Designing a minibinder against the histone acetyltransferase HPA2

A protein surface that mixes exposed hydrocarbon with positive charge poses a chemical problem: a binder has to cover the greasy parts without cutting the charged and polar groups off from water or a suitable partner. This site on the bacterial histone acetyltransferase HPA2 is such a surface, with leucine and valine lying among lysines and arginines on a helix and its neighbouring loops and strands.

The target sequence, which may be one domain of the protein, was: MKIELVDSTPHHPDALSLLDELSAELRAITGSDGTARFRTGDLDHPRSVFLLARQDGRAVGCGALRPLEAAGDPHVAEIKRMYARERGRGIGAAVLAALEARAHSFGYREIWLETRKVNLKAVGFYQRLGYRVRENYGPYVGRTEAVCFEKALPGA

The starting design, a minibinder of 66 residues, was: DEEDEEELLEDYLVALQFLEELYEDYLKKGSKKGKGKKSSSDYGFKSEEEFLEYLEIFRKQFFPDR

Here is the predicted structure of the unmutated complex.
């Protein structure tokens, strides 16, 4: 029942398996696997993290956080590579909460993210967890297939 | 289990509300008198055909066995 969040890398065997599943899901939904905007080197920054979620020792989800250069503001982070192996078990919410806590500990004030409008599970998920639609940013400007979200982190 | 079902139901309802808002926006901007080029939202549907496509996408994502 307890979901544990641990620091990892996108190269870890369990992470590779989850990321392969995410890519397959995104291809089925959008026709693209979502890798064009995320490279493994994108997490080499000191204010970035890749988390694995484990339940009973098994990897069940993941997510990444990184600085968002396109925002032009060092207080904005971006979430990428969110995945939960099973929906409705609180895995996605646990990963997101942990990424938000790490974003706060790194000194970020906001988190932005993008998903495709056709990925309606993700749209429902983020909005339920307090993310609100915002103007498209960075590579998404002018892209009508993208929807961007934002959430302010509590001030310290 | 019941908490798991409530999470899925909430995601479903929020996603459906998102689609309904996009469709309502399309209807308000649409003009049956001519060339409805009144799309002012980056997120709005451009046609009824697009809305129908999103309904099928919604069905497949939330009810994949149907």
């Amino acid at each position: 029942m307890k979901i544990e969040l641990v620091d990892s890398t996108p190269h870890h065997p369990d992470a590779l398996s989850l990321l392969d599943e995410l890519s397959a899901e995104l291809r089925a939904i959008t026709g693209s696997d979502g890798t064009a905007r995320f490279r493994t080197g994108d997490l080499d920054h000191p204010r970035s993290v890749f988390l694995l979620a484990r339940q009973d020792g098994r990897a069940v989800g993941c997510g990444a956080l990184r600085p968002l250069e396109a925002a032009g503001d060092p207080h904005v982070a971006e979430i990428k590579r969110m995945y939960a192996r099973e929906r409705g078990r609180g895995i996605g919410a646990a990963v997101l909460a942990a990424l938000e806590a790490r974003a706060h500990s790194f000194g970020y004030r906001e988190i932005w993210l993008e998903t495709r409008k056709v990925n309606l599970k993700a749209v429902g998920f983020y909005q339920r967890l307090g993310y609100r639609v915002r103007e498209n940013y960075g590579p998404y400007v002018g892209r009508t297939e993208a929807v961007c979200f934002e959430k302010a982190l509590p001030g310290a | 289990d019941e908490e798991d079902e409530e999470e899925l139901l909430e995601d479903y309802l929020v996603a459906l509300q998102f689609l309904e808002e996009l469709y309502e926006d399309y209807l308000k901007k649409g003009s049956k008198k001519g060339k409805g080029k009144k799309s002012s939202s980056d997120y709005g549907f451009k046609s009824e055909e697009e809305f129908l496509e999103y309904l099928e996408i919604f069905r497949k994502q939330f009810f994949p066995d149907r």

All structures and binding outcomes here were computed, and none has been measured.

In the starting model, the binder's first helix ran along the target helix that carries L120, G124 and R128. Binder Y43, on the second helix, reached target K117, V133 and V147, while the third helix lay against the target stretch from K117 to K121. Each design was made from the running best, initially this starting sequence, and compared with it.

With Q17->K, predicted binding improved. Position 17 on the binder's first helix had no consistent contact with the target as either glutamine or lysine. Elsewhere, binder D42 came to rest against target N136. A lysine might have eased repulsion within this very acidic helix, but the contacts offered no direct explanation. The design became the running best.

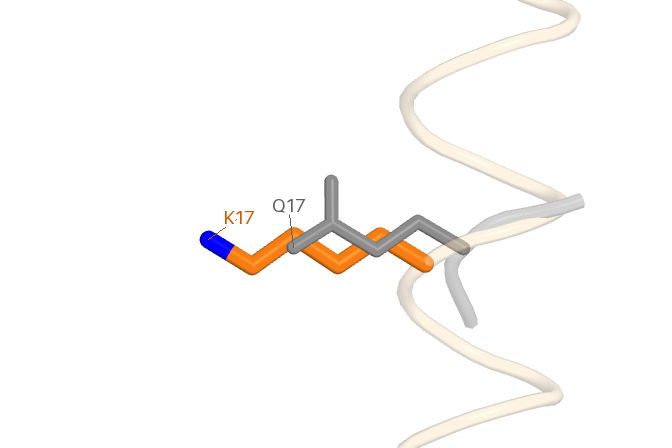
The Q17->K change, with the old side chain in gray and the new in orange; target residues, blue in the close-ups, are too distant to be drawn here. Only one of the repeated predictions is pictured each time, with dashes for its possible hydrogen bonds; a bond that most other predictions lack is treated as absent in the text.

Applied to this binder, L8->E was predicted to be neutral for binding. The leucine, on the first helix, had leaned on target R87, whereas the glutamate only grazed target G88. That leucine contact was probably worth little, or its loss was offset by placing an acid near a basic surface. The running best kept L8.

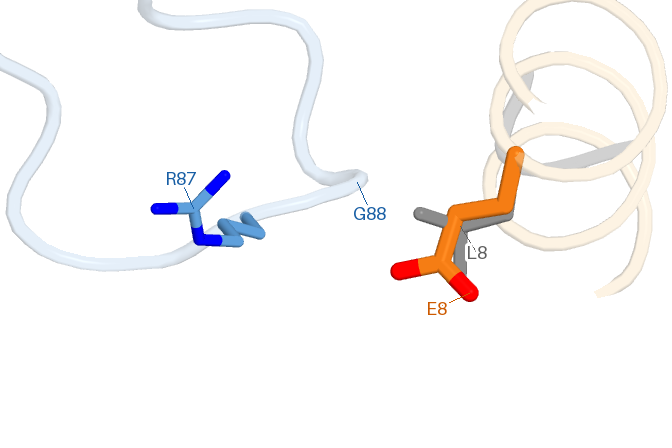
The L8->E change beside target R87 and G88.

The binder with Y54->N was a weaker predicted hit than the running best. The tyrosine on the third helix had lain against target K117 and V118, but asparagine merely brushed those residues and target L120. An aromatic ring can cover both a valine and the hydrocarbon stem of a lysine, and the short amide presumably lacked the reach and surface to do so. Y54 stayed.

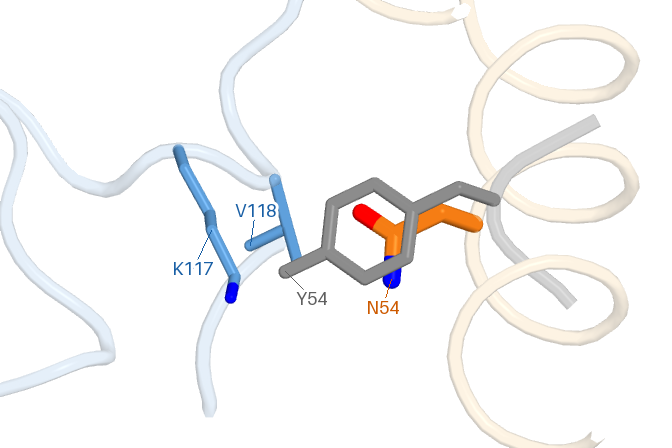
The Y54->N change beside target K117 and V118.

The bottom line on D4->Y/Q61->D was far poorer predicted binding. Binder D4, early in the first helix, had touched target G88. Binder Q61, on the third helix, had hydrogen-bonded to the backbone of target V118, L120 and K121. The altered binder could not be placed reliably, so its contacts were unknown. Aspartate is shorter than glutamine and lacks its hydrogen-bond donor, making position 61 a plausible cause, although the two changes were not separated. Neither was kept.

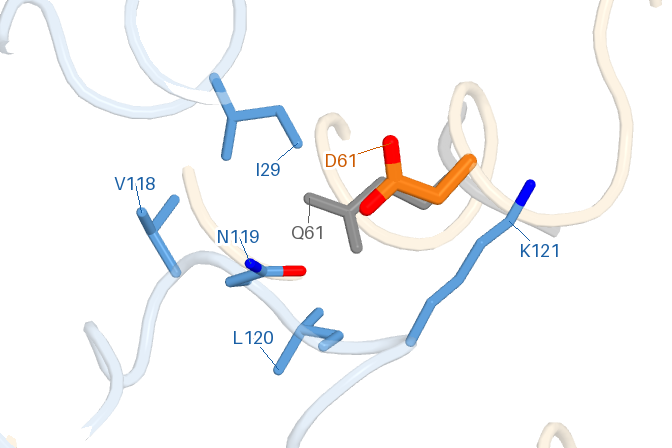
The Q61->D change with target I29, V118, N119, L120 and K121.

Predicted affinity with I57->Q was severely compromised. The isoleucine on the third helix had sat against target V118, and with glutamine there the model found no dependable arrangement of the complex. Replacing branched hydrocarbon with a polar amide may have spoiled that nonpolar contact, the packing of the binder's own helices, or both. The change was discarded.

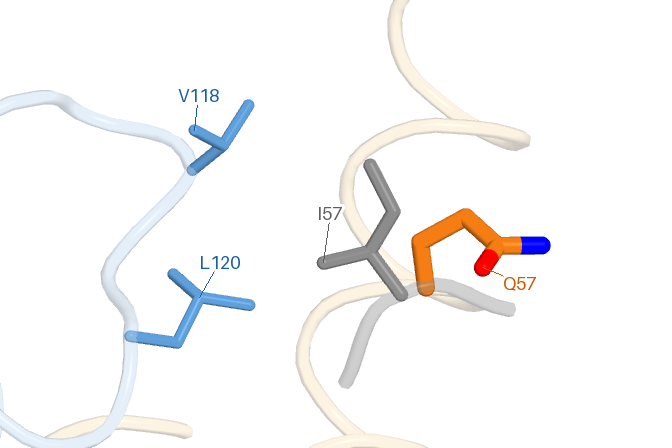
The I57->Q variant laid onto the earlier design's pose, with target V118 and L120.

Once the binder acquired Y43->I, the complex was expected to be more stable. This second-helix position kept its backbone hydrogen bond to target K117 and its contact with target V147, while the side chain traded target V133 for K117. Binder D42 also left target N136, so that contact was evidently dispensable. The compact isoleucine may have fitted between the lysine stem and the valine better than the long phenol did. This design became the running best.

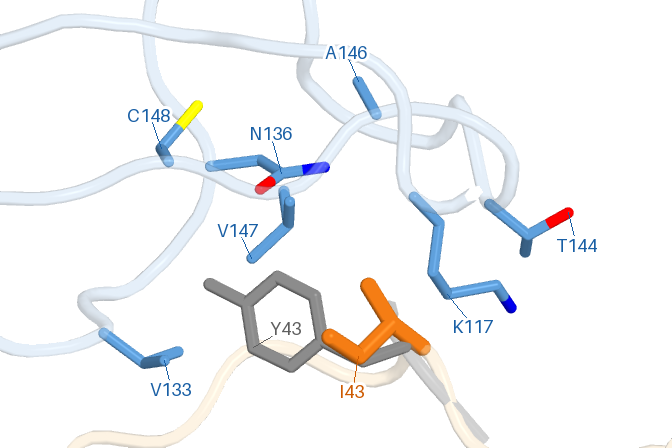
The Y43->I change among target residues including K117, V133, T144 and V147.

In the case of E2->D/F58->W, modelled binding suffered. Binder position 2, at the start of the first helix, made no lasting target contact with either acid. On the third helix, tryptophan met target L120 as phenylalanine had, and binder I57 gained a contact with the same leucine. These contacts did not explain the decline. The larger ring may have crowded its neighbours, or aspartate may have weakened the first helix. Both changes were dropped.

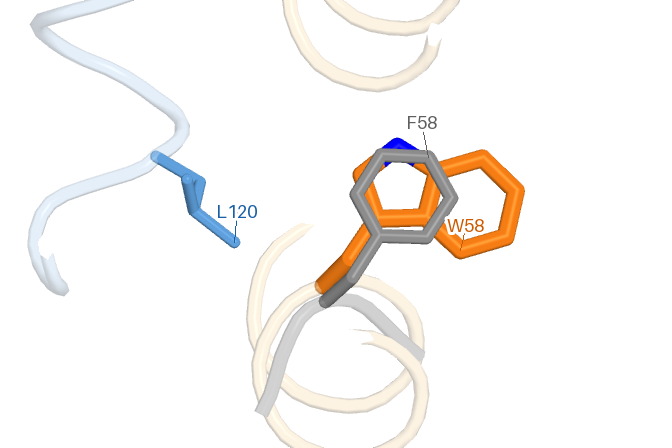
The F58->W change beside target L120.

D42->P was predicted to be highly detrimental to binding. The aspartate on the second helix had only skimmed target T144, and proline made similarly faint contact with target V133, R134 and N136. With so little side-chain contact at stake, the backbone was the likelier cause. Proline restricts backbone geometry and has no amide hydrogen, which could have distorted the segment presenting binder I43 to the target. D42 was retained.

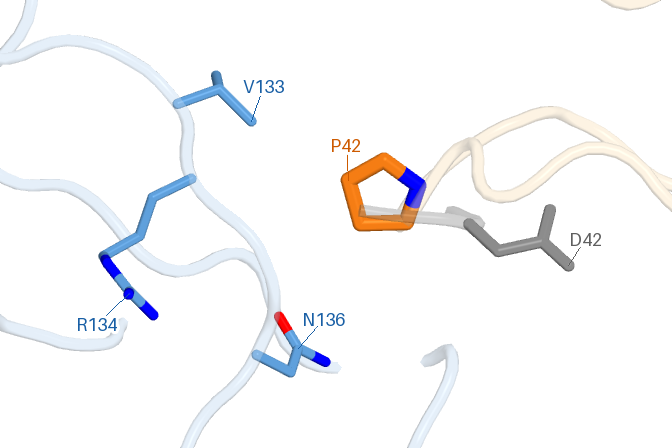
The D42->P change near target V133, R134 and N136.

The binder with L8->E/V14->N was a stronger predicted hit than the running best. Both positions lay on the first helix. Asparagine preserved the valine's contacts with target G124 and Q127 and added a hydrogen bond to the backbone of G124, which is accessible because glycine has no side chain. Binder position 8 went from resting on target R87 and G88 to just brushing R87, and binder D11 lost its packing against target R128. Since L8->E alone had been neutral, N14 was the likelier source of the gain, though that comparison came from an earlier background. Both changes were carried forward.

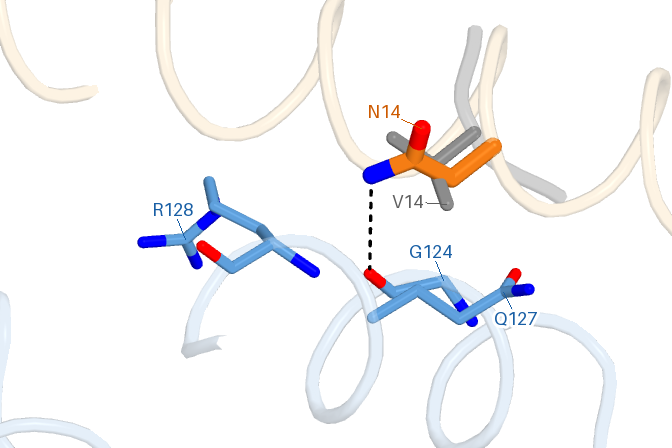
The V14->N change with target G124, Q127 and R128.

For I43->E/K46->N, the computed result was poorer binding. Glutamate lost the isoleucine's backbone hydrogen bond to target K117 and its packing against K117 and V147, retaining only glancing contact with target K117 and T144. Binder loop position 46 lost its faint touch on T144. Elsewhere, binder F18 left target V133, while binder D11 and L22 gained contacts with target R128 and K117, respectively. An acid near a lysine can look attractive, but no salt bridge formed, and this patch seemed to prefer hydrocarbon. The pair was set aside with neither change tested alone.

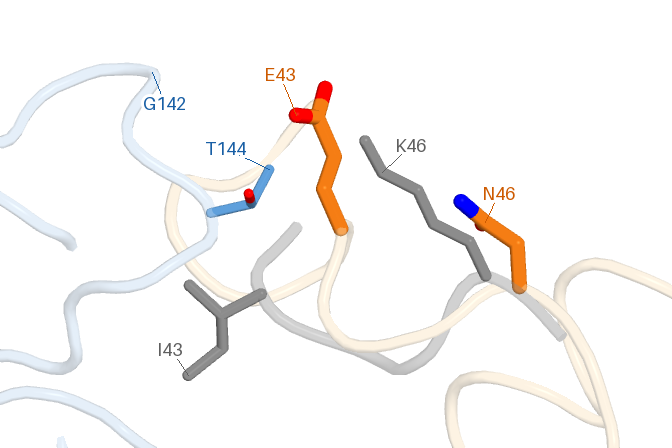
The I43->E/K46->N changes, with the old binder laid onto the new pose near target G142 and T144.

Modelled affinity with L19->F was greatly reduced. The first-helix leucine had nestled against target L120, whereas phenylalanine found no stable target contact. The salt bridge from binder E7 to target R128 disappeared, as did the contact between binder I43 and target V147. Such widely separated losses suggested that the rigid ring did not fit and shifted the binder on the site. L19 stayed.

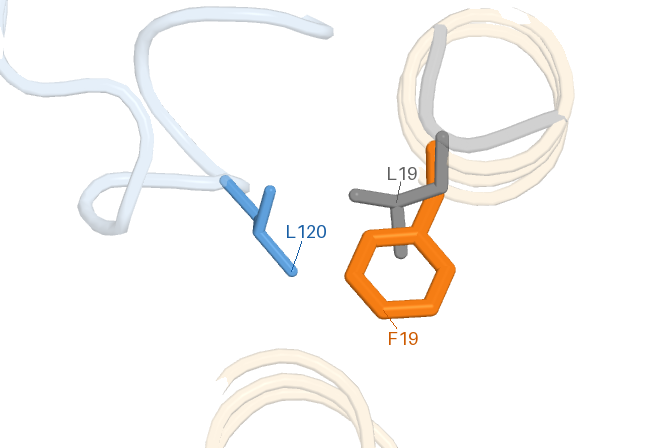
The L19->F change beside target L120.

With D4->E/A15->P in the binder, the complex was predicted to be less stable. Position 4 lost its contact with target G88. Proline kept the alanine's contact with target L120 and added G124, but binder E7 and E10 both came away from target R128, and the E7 salt bridge broke. A proline in the middle of the first helix could have bent it and displaced its acidic end, although D4->E may also have contributed. Neither change was adopted.

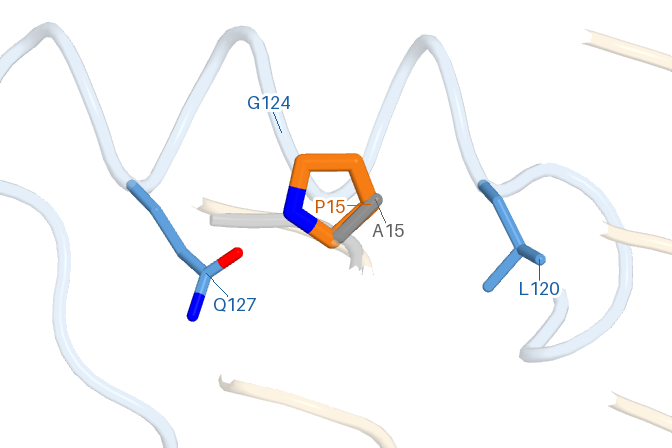
The A15->P change with target L120, G124 and Q127.

As for L19->M, predicted binding was essentially unaffected. Methionine lay against target L120 as leucine had, and binder D11 regained its packing against target R128. Set beside the phenylalanine result, this suggested that shape mattered here as well as hydrophobicity, since a flexible chain can adapt to a space that excludes a ring. The running best remained as it was.

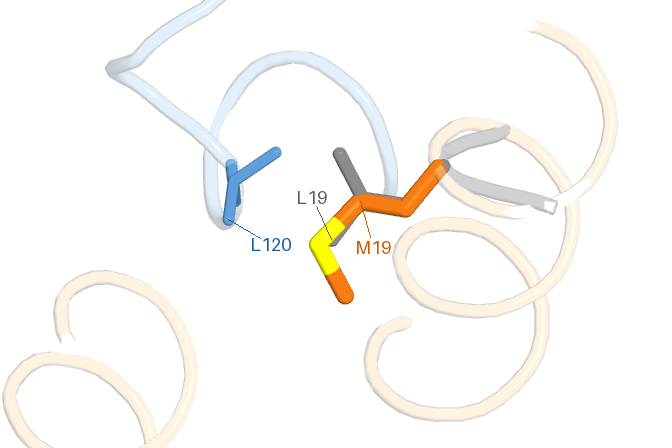
The L19->M change beside target L120.

Introduced into this binder, Q61->R was predicted to be very damaging to binding. Arginine formed a salt bridge with target E25 and touched target I29, while binder D4 and D11 gained contacts with target R89 and R128, respectively. However, the glutamine's hydrogen bonds to target V118, L120 and K121 were all gone. Bonds to a backbone demand precise distance and direction, and a new charge pair apparently could not replace them. Q61 was retained.

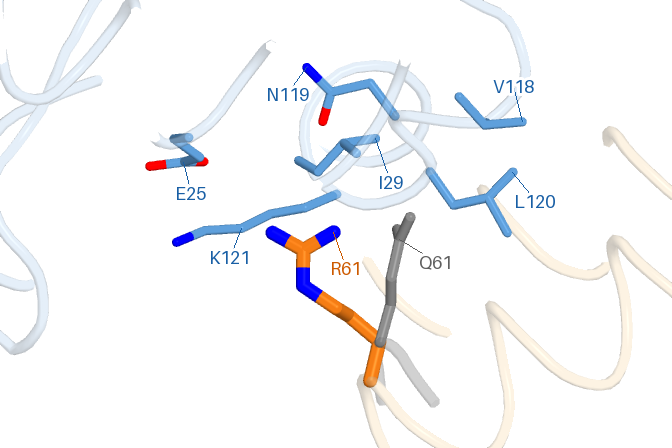
The Q61->R change with target E25, I29 and V118 through K121.

The binder with E7->Y/D11->M came out as a weaker predicted hit than the running best. Both first-helix acids had formed salt bridges with target R128. Tyrosine still lay against that arginine, and methionine kept the contacts with target G124 and F125 while adding K121, but neither could supply a negative charge. Binder E10 took up a salt bridge with R128, which seemingly did not make up for the loss. Both changes were rejected.

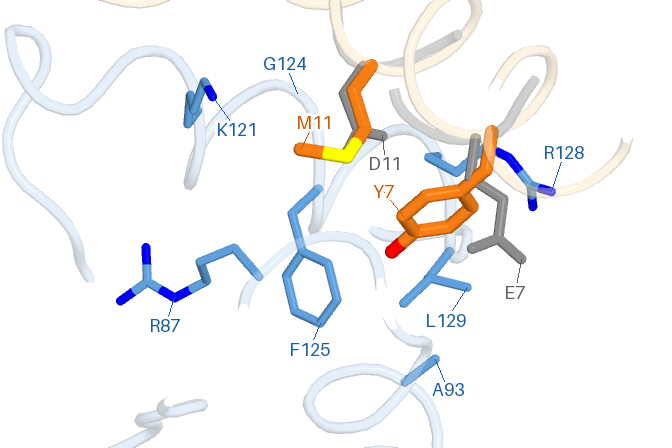
The E7->Y/D11->M changes among target residues including K121, G124, F125 and R128.

The upshot of G36->K was about the same predicted binding. This binder loop position had no persistent target contact before or after, which probably explained why added bulk and charge mattered so little. The change was not carried forward.

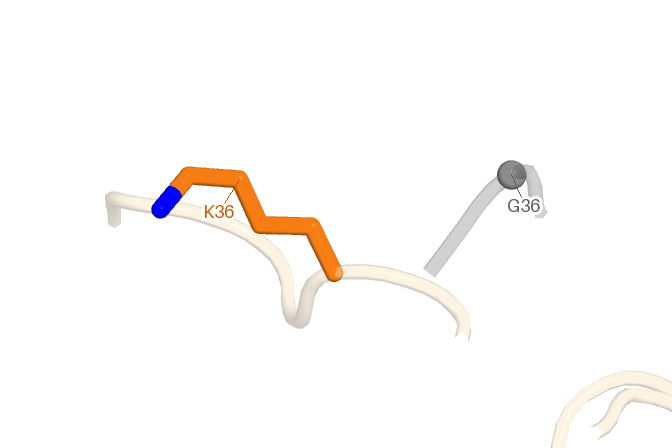
The G36->K change, with the old binder laid onto the new pose and no target residue near enough to draw.

Expected affinity for A15->F/K46->L fell sharply. Binder A15 had sat against target L120, and binder K46, in a loop, had only grazed target T144. No trustworthy placement emerged for the new design. A phenyl ring in the space of a methyl group could have pushed the first helix off the target, but a contribution from the loop change could not be excluded. Neither was kept.

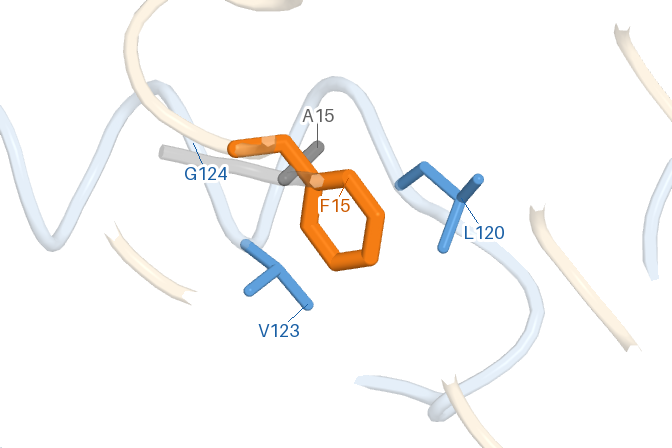
The A15->F change with target L120, V123 and G124.

When the binder took on D11->G/D42->N, the modelled complex was less stable. Binder D11 had lain against target G124 and F125 and paired with target R128, whereas glycine scarcely reached G124 or R128. Binder E7 lost its salt bridge to that arginine too. Position 42 brushed target T144 with either side chain. The lost charge and glycine's tendency to loosen helices offered the readiest explanation, though neither change was isolated. The running best stood.

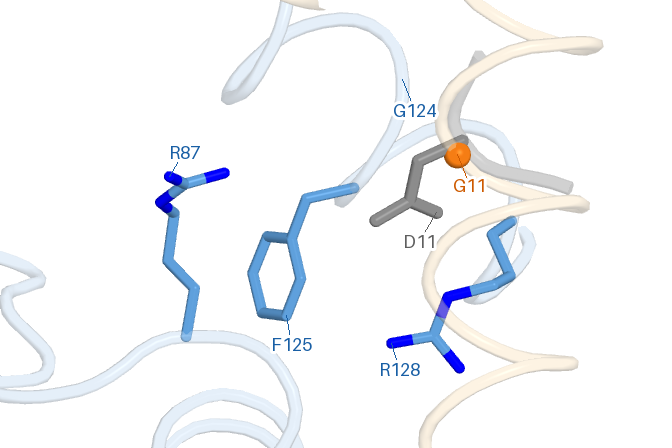
The D11->G change with target R87, G124, F125 and R128.

With G44->T/F58->L, predicted binding improved. The local contacts hardly differed: binder loop position 44 still skimmed target K117, and position 58 still rested on target L120. Elsewhere, binder E8 gained a salt bridge with target K121, and binder I57 moved from target V118 to L120. Binder D42 also came close to target E135, a potentially repulsive pairing. The smaller leucine or a stiffer loop may have let the binder settle differently, but neither change could be credited alone. Both were kept.

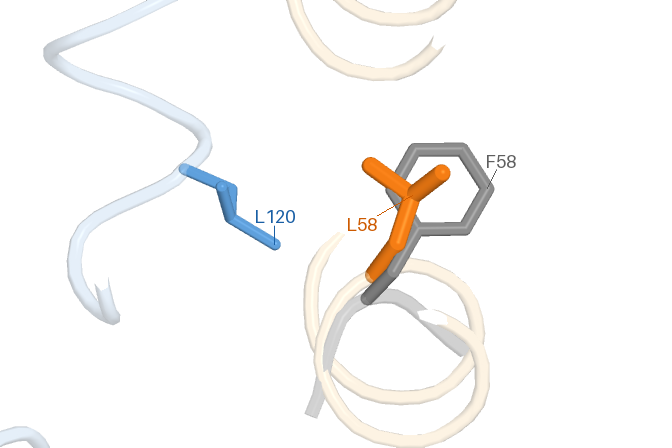
The F58->L change beside target L120.

That design was the best overall. It carried L8->E/V14->N/Q17->K/Y43->I/G44->T/F58->L, had a confidently modelled interface, and was predicted to bind far better than the start.

Its sequence was: DEEDEEEELEDYLNALKFLEELYEDYLKKGSKKGKGKKSSSDITFKSEEEFLEYLEILRKQFFPDR

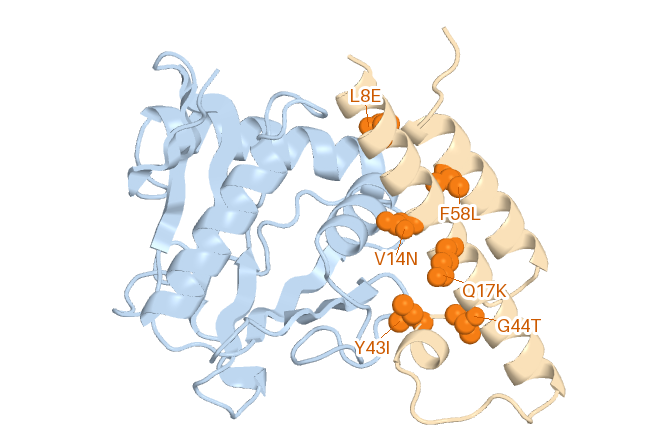
The whole final complex, with the target in pale blue, the binder in pale orange and the side chains that differ from the start as orange spheres.

The predictions favored a binder that surrounded target L120 with closely fitted nonpolar side chains, here A15, F18, L19, I57, L58 and F62. Binder position 19 accepted leucine or methionine, while designs with phenylalanine at 15 or 19, glutamine at 57 or tryptophan at 58 fared worse, some in company with a second change. Beside this cluster, the models favored isoleucine at binder position 43 against target K117 and V147, and tyrosine at 54 over target K117 and V118.

Among the polar positions, the predictions favored keeping binder Q61 bonded to the target backbone and keeping acids at 7 and 11 facing target R128. Binder E8 and N14 were favored as a pair, although in the final model E8 had found target K121 and N14 retained only its contact with target Q127. The features to avoid, by these predictions, were proline within the contacting helices, extra bulk around target L120, polar replacements for the nonpolar contacts, and any new interaction gained at the expense of the hydrogen bonds from binder Q61.